Student: How does a binder grip a surface that mixes exposed tyrosines, charged side chains and a loop with glycine and proline at its tip? That is the problem posed by this PadR N-terminal domain-containing transcription regulator from Lactobacillales.

Target: MKETQMLKGLLEGCVLALIQQGAGEIYGYELVQRLKASGFTTIVGGTIYPLLQKLEKNQLIKGEMRKSPEGPDRKYFTLTTLGEQSLADFQRQWREMEGKVNRLLGGNEA

Starting minibinder, 88 residues: MLSFTELQKLYNAAYYRYRAAEGKDPAEAKRLADEMTRLLLQMAARLDSAKQHEQYMDGVQQLYEIDLDLAERVEEAGADFEEKLANQ

Predicted starting complex, target first:
Amino acid sequence: MKETQMLKGLLEGCVLALIQQGAGEIYGYELVQRLKASGFTTIVGGTIYPLLQKLEKNQLIKGEMRKSPEGPDRKYFTLTTLGEQSLADFQRQWREMEGKVNRLLGGNEA
Amino acid sequence: MLSFTELQKLYNAAYYRYRAAEGKDPAEAKRLADEMTRLLLQMAARLDSAKQHEQYMDGVQQLYEIDLDLAERVEEAGADFEEKLANQ
């Protein structure tokens, strides 16, 4: 099983978490770089940029265009109230899932 | 041959013209999306720094909002350089 297939169900939550951590100063390129720095080294723009569009369309994040004097305009992201709620739900569900998976895989040692 | 910076300026001009044509003149919008793609492919061929890669990928993100197939083609053109950066 490829890492990207295992990540598919988690990626939305990871992206919401990075946007929250960005505090209004994160944009698509930096988000991809942050995912890679966290160990997801095969993540590319083609995975992330369509996901950002989906999150914005579903009103979980808000994009703000800012002009760049020497490059293309850049879209910065923040979480909406719905986005904050979705992230909190994901964090709760992840803690429960992690516990169940670890019991089956024998990952935790007392 | 145009420099990366000269290509960026042409790209930005094409992007703004695309935004003006979008929803008003479909044939012009299509022509400008193709122009943006052509310019990004030339920028990809000239990538030499992390700063240039960041600027190039800002354009790639814009193209993903316009045409998925064009954006995927452009992103693939920069993949060798992106891999090179990751290995530094």

Tutor: Each kind of surface invites different chemistry: packing for rings, opposite charges for ions, hydrogen bonds for exposed backbone. The binder meets them mainly with helix 3, flanked by helices 1 and 4. All structures and outcomes here are a model's predictions, not measurements.

Student: What would you expect from Tyr16→Arg in the binder?

Tutor: Weaker binding, probably. Tyr16, on helix 1, packs against and hydrogen-bonds to the target's Asp73. Arginine might seem a natural partner for aspartate, but this design has no reliable pose, so the ring may matter.

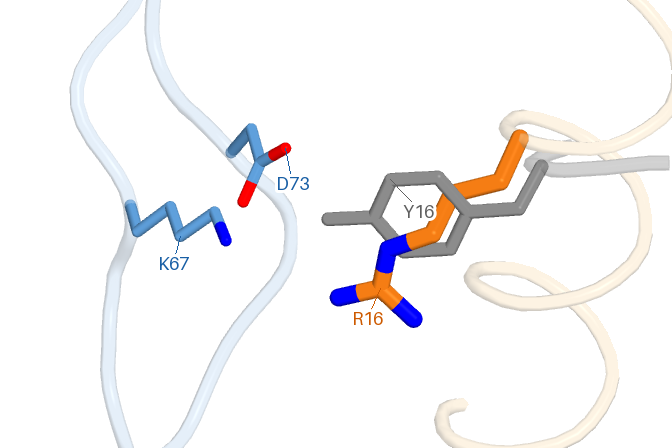
Tyr16→Arg beside target Lys67 and Asp73, with the old side chain gray, the new one orange and target residues blue. These views use one predicted model apiece and draw its polar contacts as dashes; the description keeps to bonds found in a majority of the models.

Student: True or false: Gln55→Phe would outperform the parent sequence.

Tutor: False, they are predicted to tie. On helix 3, Gln55 only grazes the target's loop, whereas phenylalanine packs on its Gly71 and Pro72. Binder Gln8 loses its hydrogen bond to the target's Glu70 backbone, perhaps cancelling the gain.

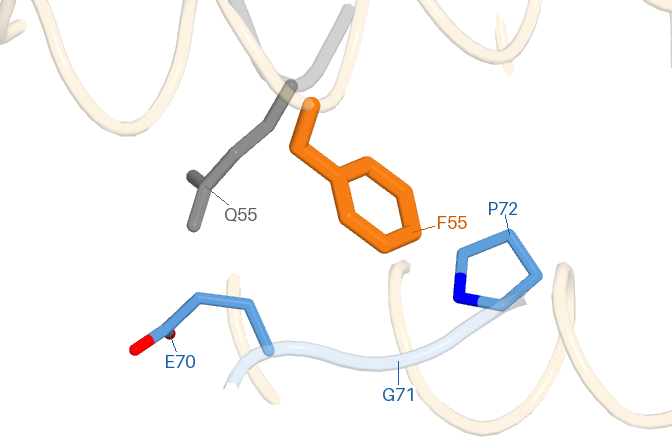
Gln55→Phe with target Glu70, Gly71 and Pro72.

Student: Imagine a binder differing only by Glu54→Thr. How would its affinity compare?

Tutor: Lower, by prediction. Glu54 hydrogen-bonds to the target's Tyr27, lies against Tyr29 and forms a salt bridge with Arg74. Short, neutral threonine presumably cannot do all that, and the complex becomes uncertain.

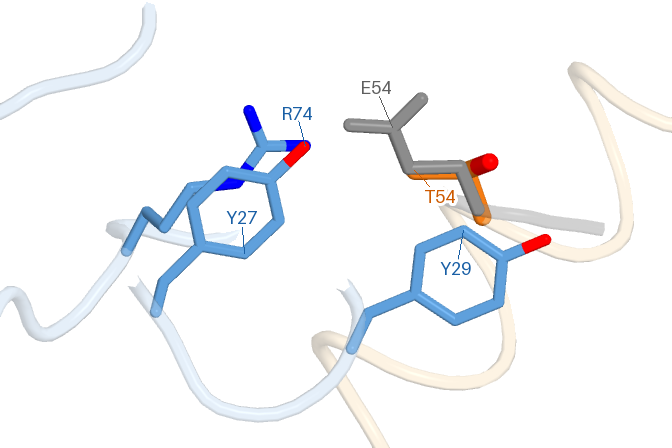
Glu54→Thr with target Tyr27, Tyr29 and Arg74.

Student: Is Glu82→Leu favourable or unfavourable?

Tutor: Unfavourable in the model. Glu82, on helix 4, pairs with the target's Lys36. Leucine has no charge to offer, which may be why no convincing pose emerges.

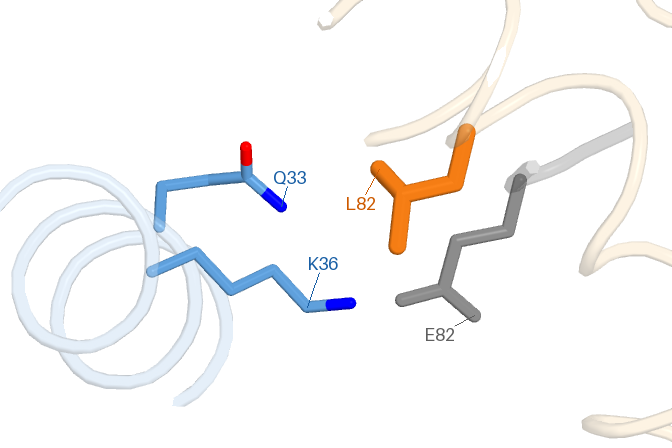
Glu82→Leu with target Gln33 and Lys36.

Student: What about Tyr16→Leu + His53→Tyr + Glu54→Asp + Leu68→Lys?

Tutor: Expect much weaker binding. The mutations disturb partners of the target's Asp73, Tyr29 and Arg74, plus Leu68, which only brushes target Pro50. With no dependable pose, the blame cannot be divided.

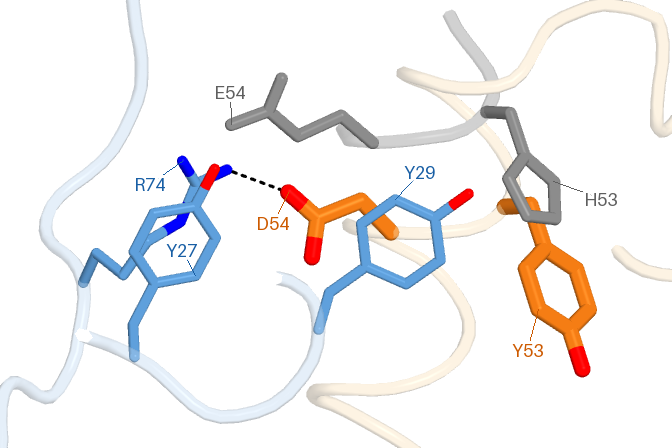
Glu54→Asp and His53→Tyr with target Tyr27, Tyr29 and Arg74.

Student: True or false: Gln61→Glu would beat the parent sequence.

Tutor: True, by a large predicted margin, and this design becomes the parent sequence. Both side chains pack on the target's Tyr49 from helix 3, so the contacts don't explain it. One possibility is that the negative charge suits the target's nearby Lys75.

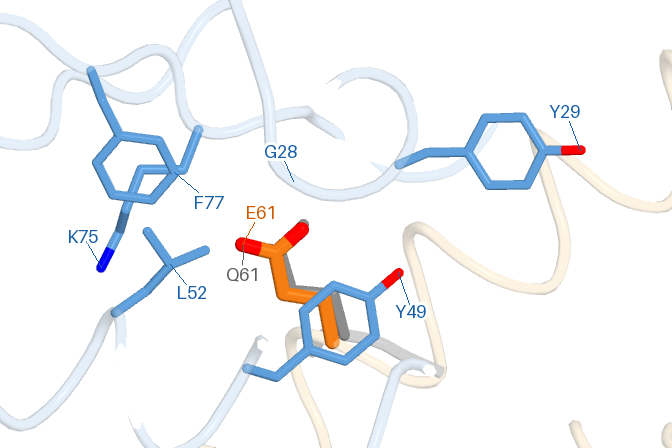
Gln61→Glu with target Gly28, Tyr29, Tyr49, Leu52, Lys75 and Phe77.

Student: How would affinity compare with only Glu75→Asp added?

Tutor: Far lower, the model suggests. Binder Glu75 reaches from helix 4 to hydrogen-bond with the backbone of target Gly45 and Gly46. Aspartate keeps the charge but is a carbon shorter and hardly reaches them, so length seems crucial. Helix 1 changes too: Asn12 gains packing on target Pro72, and Gln8 loses its backbone bond.

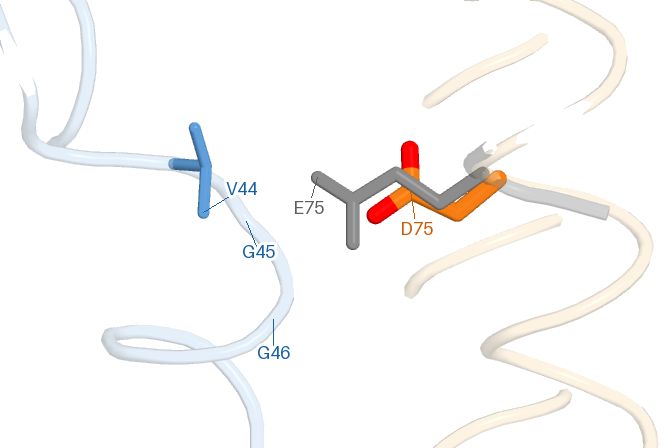
Glu75→Asp with target Val44, Gly45 and Gly46.

Student: Is Asn12→Phe + Asp58→Tyr + Glu61→Gln + Tyr64→Leu favourable?

Tutor: It is predicted to be strongly unfavourable. Asn12 makes little contact, but Asp58 forms a salt bridge with the target's Arg74, and Tyr64 covers its Gly45, Gly46, Tyr49 and Pro50. Losing that charge and ring while undoing Glu61 could all contribute; the model cannot place this binder confidently.

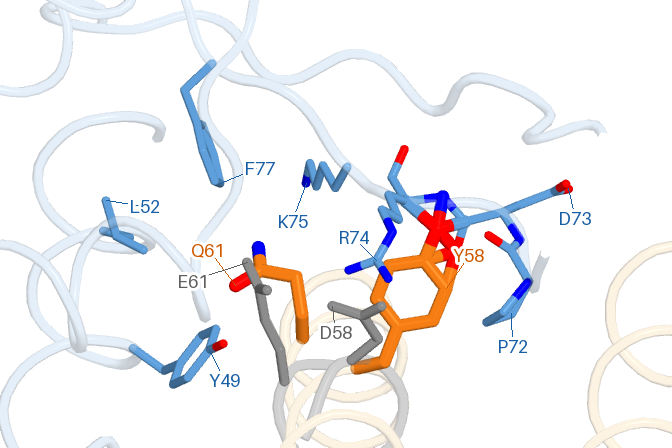
Asp58→Tyr and Glu61→Gln with target Tyr49, Leu52, Pro72, Asp73, Arg74, Lys75 and Phe77.

Student: What would you expect from Glu61→Leu + Gln62→Arg + Tyr64→Trp + Glu82→Leu?

Tutor: Much weaker binding, likely, with no trustworthy pose. This removes acidic side chains, replaces Gln62, which hydrogen-bonds to the target's Asp73 backbone, and enlarges the ring at 64. Glu82→Leu is already unfavourable alone, so tryptophan cannot be judged here.

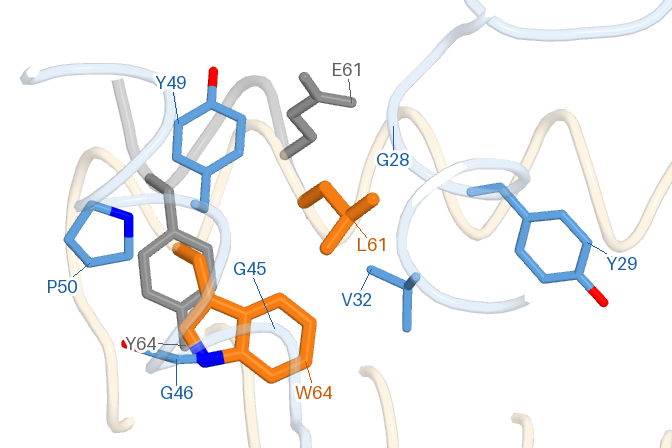
Tyr64→Trp and Glu61→Leu with target Gly28, Tyr29, Val32, Gly45, Gly46, Tyr49 and Pro50.

Student: True or false: Glu54→Arg + Gln55→His + Glu61→Gln + Glu75→Met would outperform the parent sequence.

Tutor: False, it is predicted to underperform. Arg54 finds a salt bridge with the target's Glu70 but sits near the like-charged Arg74. His55 loses the hydrogen bond Gln55 now makes to the Glu70 backbone, while Gln61 gains one to the target's Lys75 backbone. Met75 packs on the target's glycines without bonding to them. The new contacts apparently fail to repay the losses.

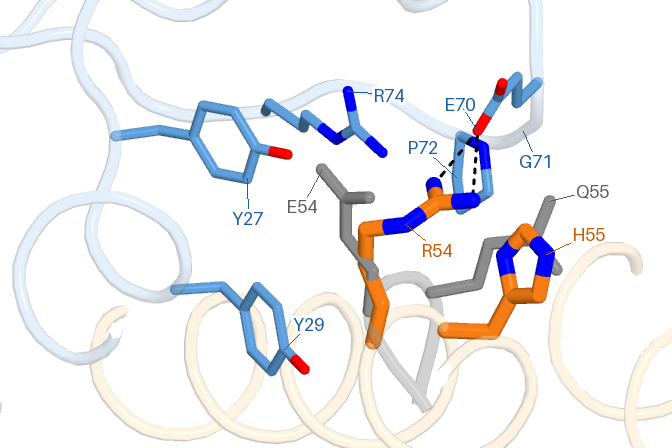
Glu54→Arg and Gln55→His with target Tyr27, Tyr29, Glu70, Gly71, Pro72 and Arg74.

Student: Imagine Asn12→Arg + Glu54→Asp + Tyr64→Phe + Glu75→Leu. How does that compare?

Tutor: Far lower predicted affinity, and no settled pose. Shortening Glu54 and removing the carboxylate of Glu75 are plausible causes, given their polar contacts, but no mutation is isolated.

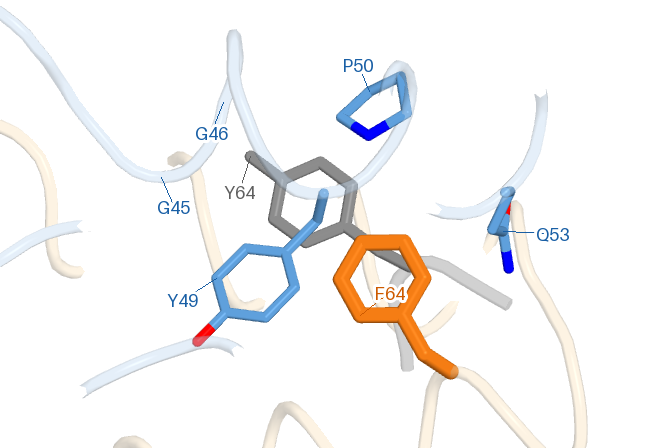
Tyr64→Phe with target Gly45, Gly46, Tyr49, Pro50 and Gln53.

Student: Is Glu61→Arg favourable or unfavourable?

Tutor: Strongly unfavourable, as modelled. The packing on target Tyr49 gives way to an uncertain complex. Glutamate ahead of glutamine, with arginine faring badly, fits a preference for negative charge near the target's Lys75, though that remains an inference.

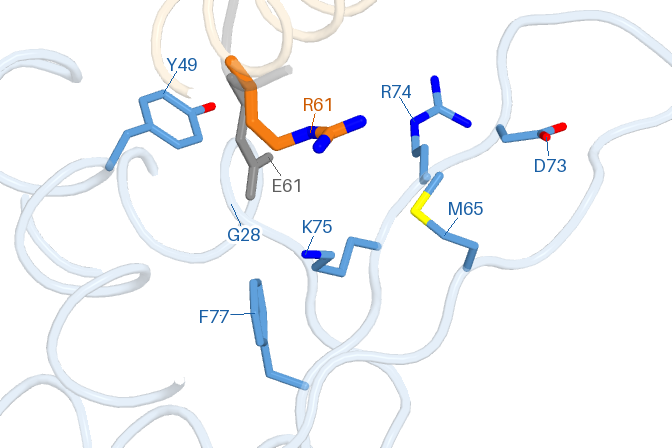
Glu61→Arg with target Gly28, Tyr49, Met65, Asp73, Arg74, Lys75 and Phe77.

Student: What would you expect from Glu54→Met?

Tutor: Weaker binding, probably. Methionine still packs on the target's Tyr29 but loses the Tyr27 hydrogen bond and Arg74 salt bridge. Length without the carboxylate seems insufficient.

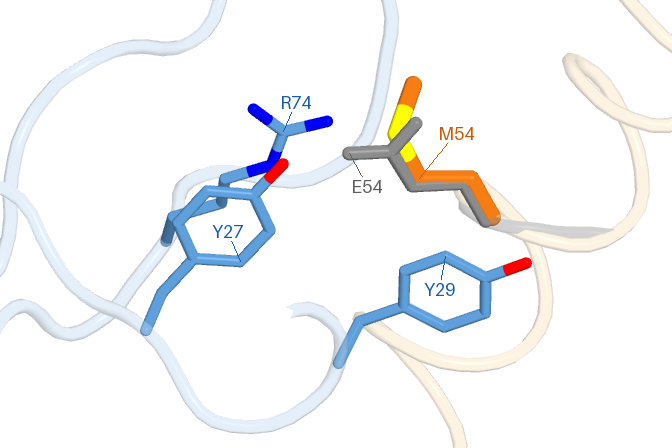
Glu54→Met with target Tyr27, Tyr29 and Arg74.

Student: True or false: Gln8→Leu would outperform the parent sequence.

Tutor: True in the prediction, and it is carried forward. Leucine trades the hydrogen bond to the target's Glu70 backbone for packing on Gly71 and Pro72. An exposed hydrogen bond competes with water, so covering the loop tip may be worth more.

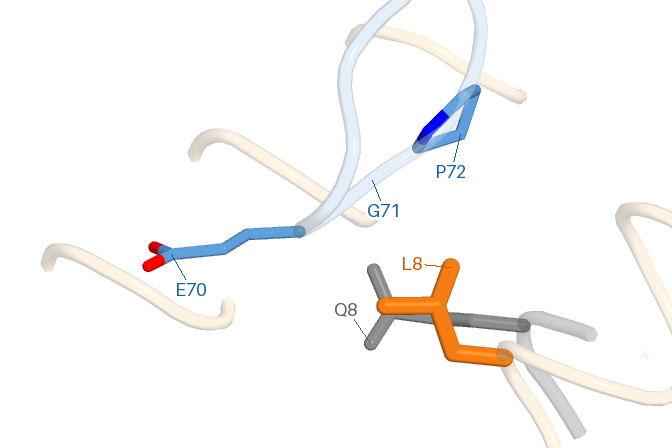
Gln8→Leu with target Glu70, Gly71 and Pro72.

Student: How would affinity compare with Tyr64→Phe alone?

Tutor: Roughly unchanged, by prediction, so tyrosine stays. Phenylalanine loses contact with target Gly45 but still packs on Gly46, Tyr49 and Pro50, and its backbone still bonds to target Gln53. The hydroxyl looks dispensable.

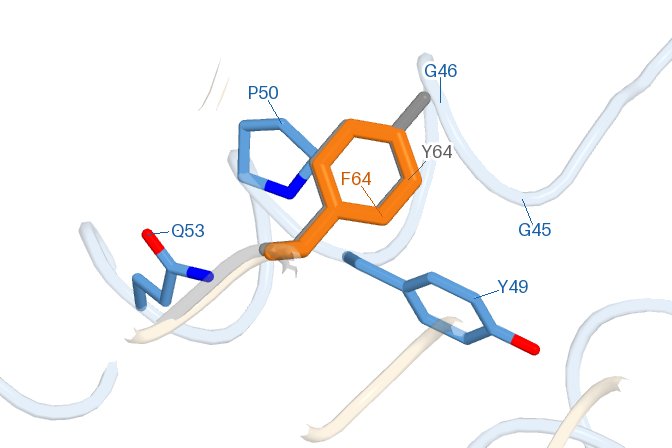
Tyr64→Phe with target Gly45, Gly46, Tyr49, Pro50 and Gln53.

Student: Is His53→Phe + Gln55→Phe + Tyr56→Phe + Gly59→Met favourable or unfavourable?

Tutor: Favourable in the model, and it becomes the parent sequence. Phe53 keeps the packing on target Tyr29 without histidine's hydrogen bond. Phe55 swaps a backbone bond for packing across target Glu70, Gly71 and Pro72, and Met59 reaches Pro72, which glycine scarcely met. Position 56 has no stable target contact either way.

Elsewhere, binder Met57 and Val60 gain contacts with target Tyr49, while binder Tyr11 leaves Pro72. Broader nonpolar coverage may explain the gain, but no single mutation earns the credit, and Gln55→Phe alone only ties on the starting sequence.

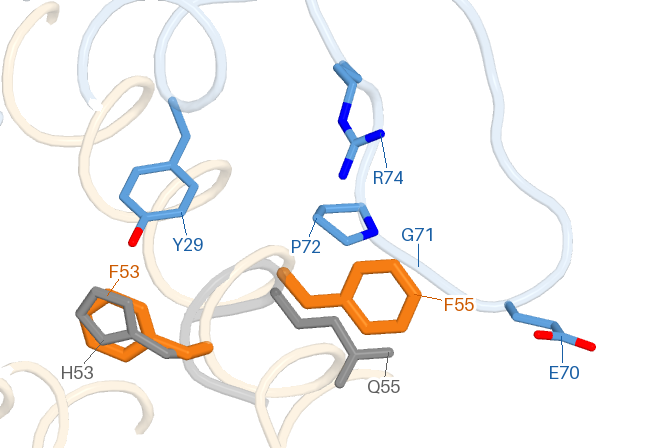
Gln55→Phe and His53→Phe with target Tyr29, Glu70, Gly71, Pro72 and Arg74.

Student: Which design is best overall?

Tutor: That one, combining Gln8→Leu + His53→Phe + Gln55→Phe + Tyr56→Phe + Gly59→Met + Gln61→Glu. It is predicted to bind far better than the start, with a confidently modelled interface.

Final sequence: MLSFTELLKLYNAAYYRYRAAEGKDPAEAKRLADEMTRLLLQMAARLDSAKQFEFFMDMVEQLYEIDLDLAERVEEAGADFEEKLANQ

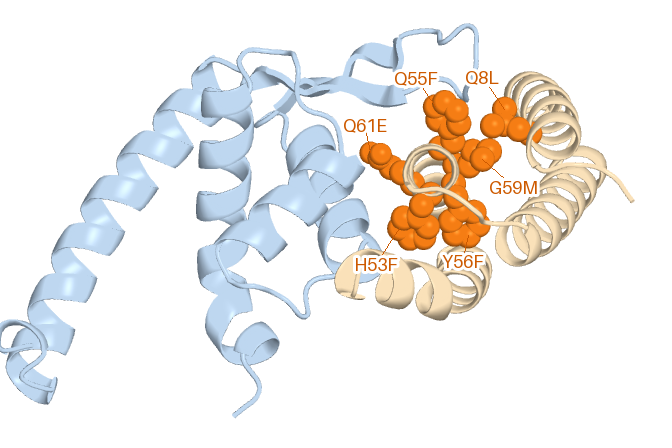
The final complex, with the target pale blue, the binder pale orange and side chains that differ from the start as orange spheres.

Student: So what does this target want from a binder?

Tutor: The predictions favor well-placed glutamates: binder Glu54 at target Tyr27 and Arg74, Glu61 against Tyr49, Glu75 at the Gly45 and Gly46 backbone, and Glu82 opposite Lys36. Binder Asp58 and Glu65 add salt bridges to target Arg74 and Lys75, though neither is tested alone.

They also favor keeping binder Tyr16 by target Asp73, and accept either tyrosine or phenylalanine at 64, over target Tyr49 and Pro50. Nonpolar side chains suit the target's Gly71–Pro72 loop tip: leucine at 8 and, as part of a group, phenylalanine at 55 and methionine at 59.

They argue against shortening Glu75, neutralising Glu54 or Glu82, and putting arginine at 16 or 61. Extra nonpolar packing looks useful around the loop, provided those acidic anchors stay in place.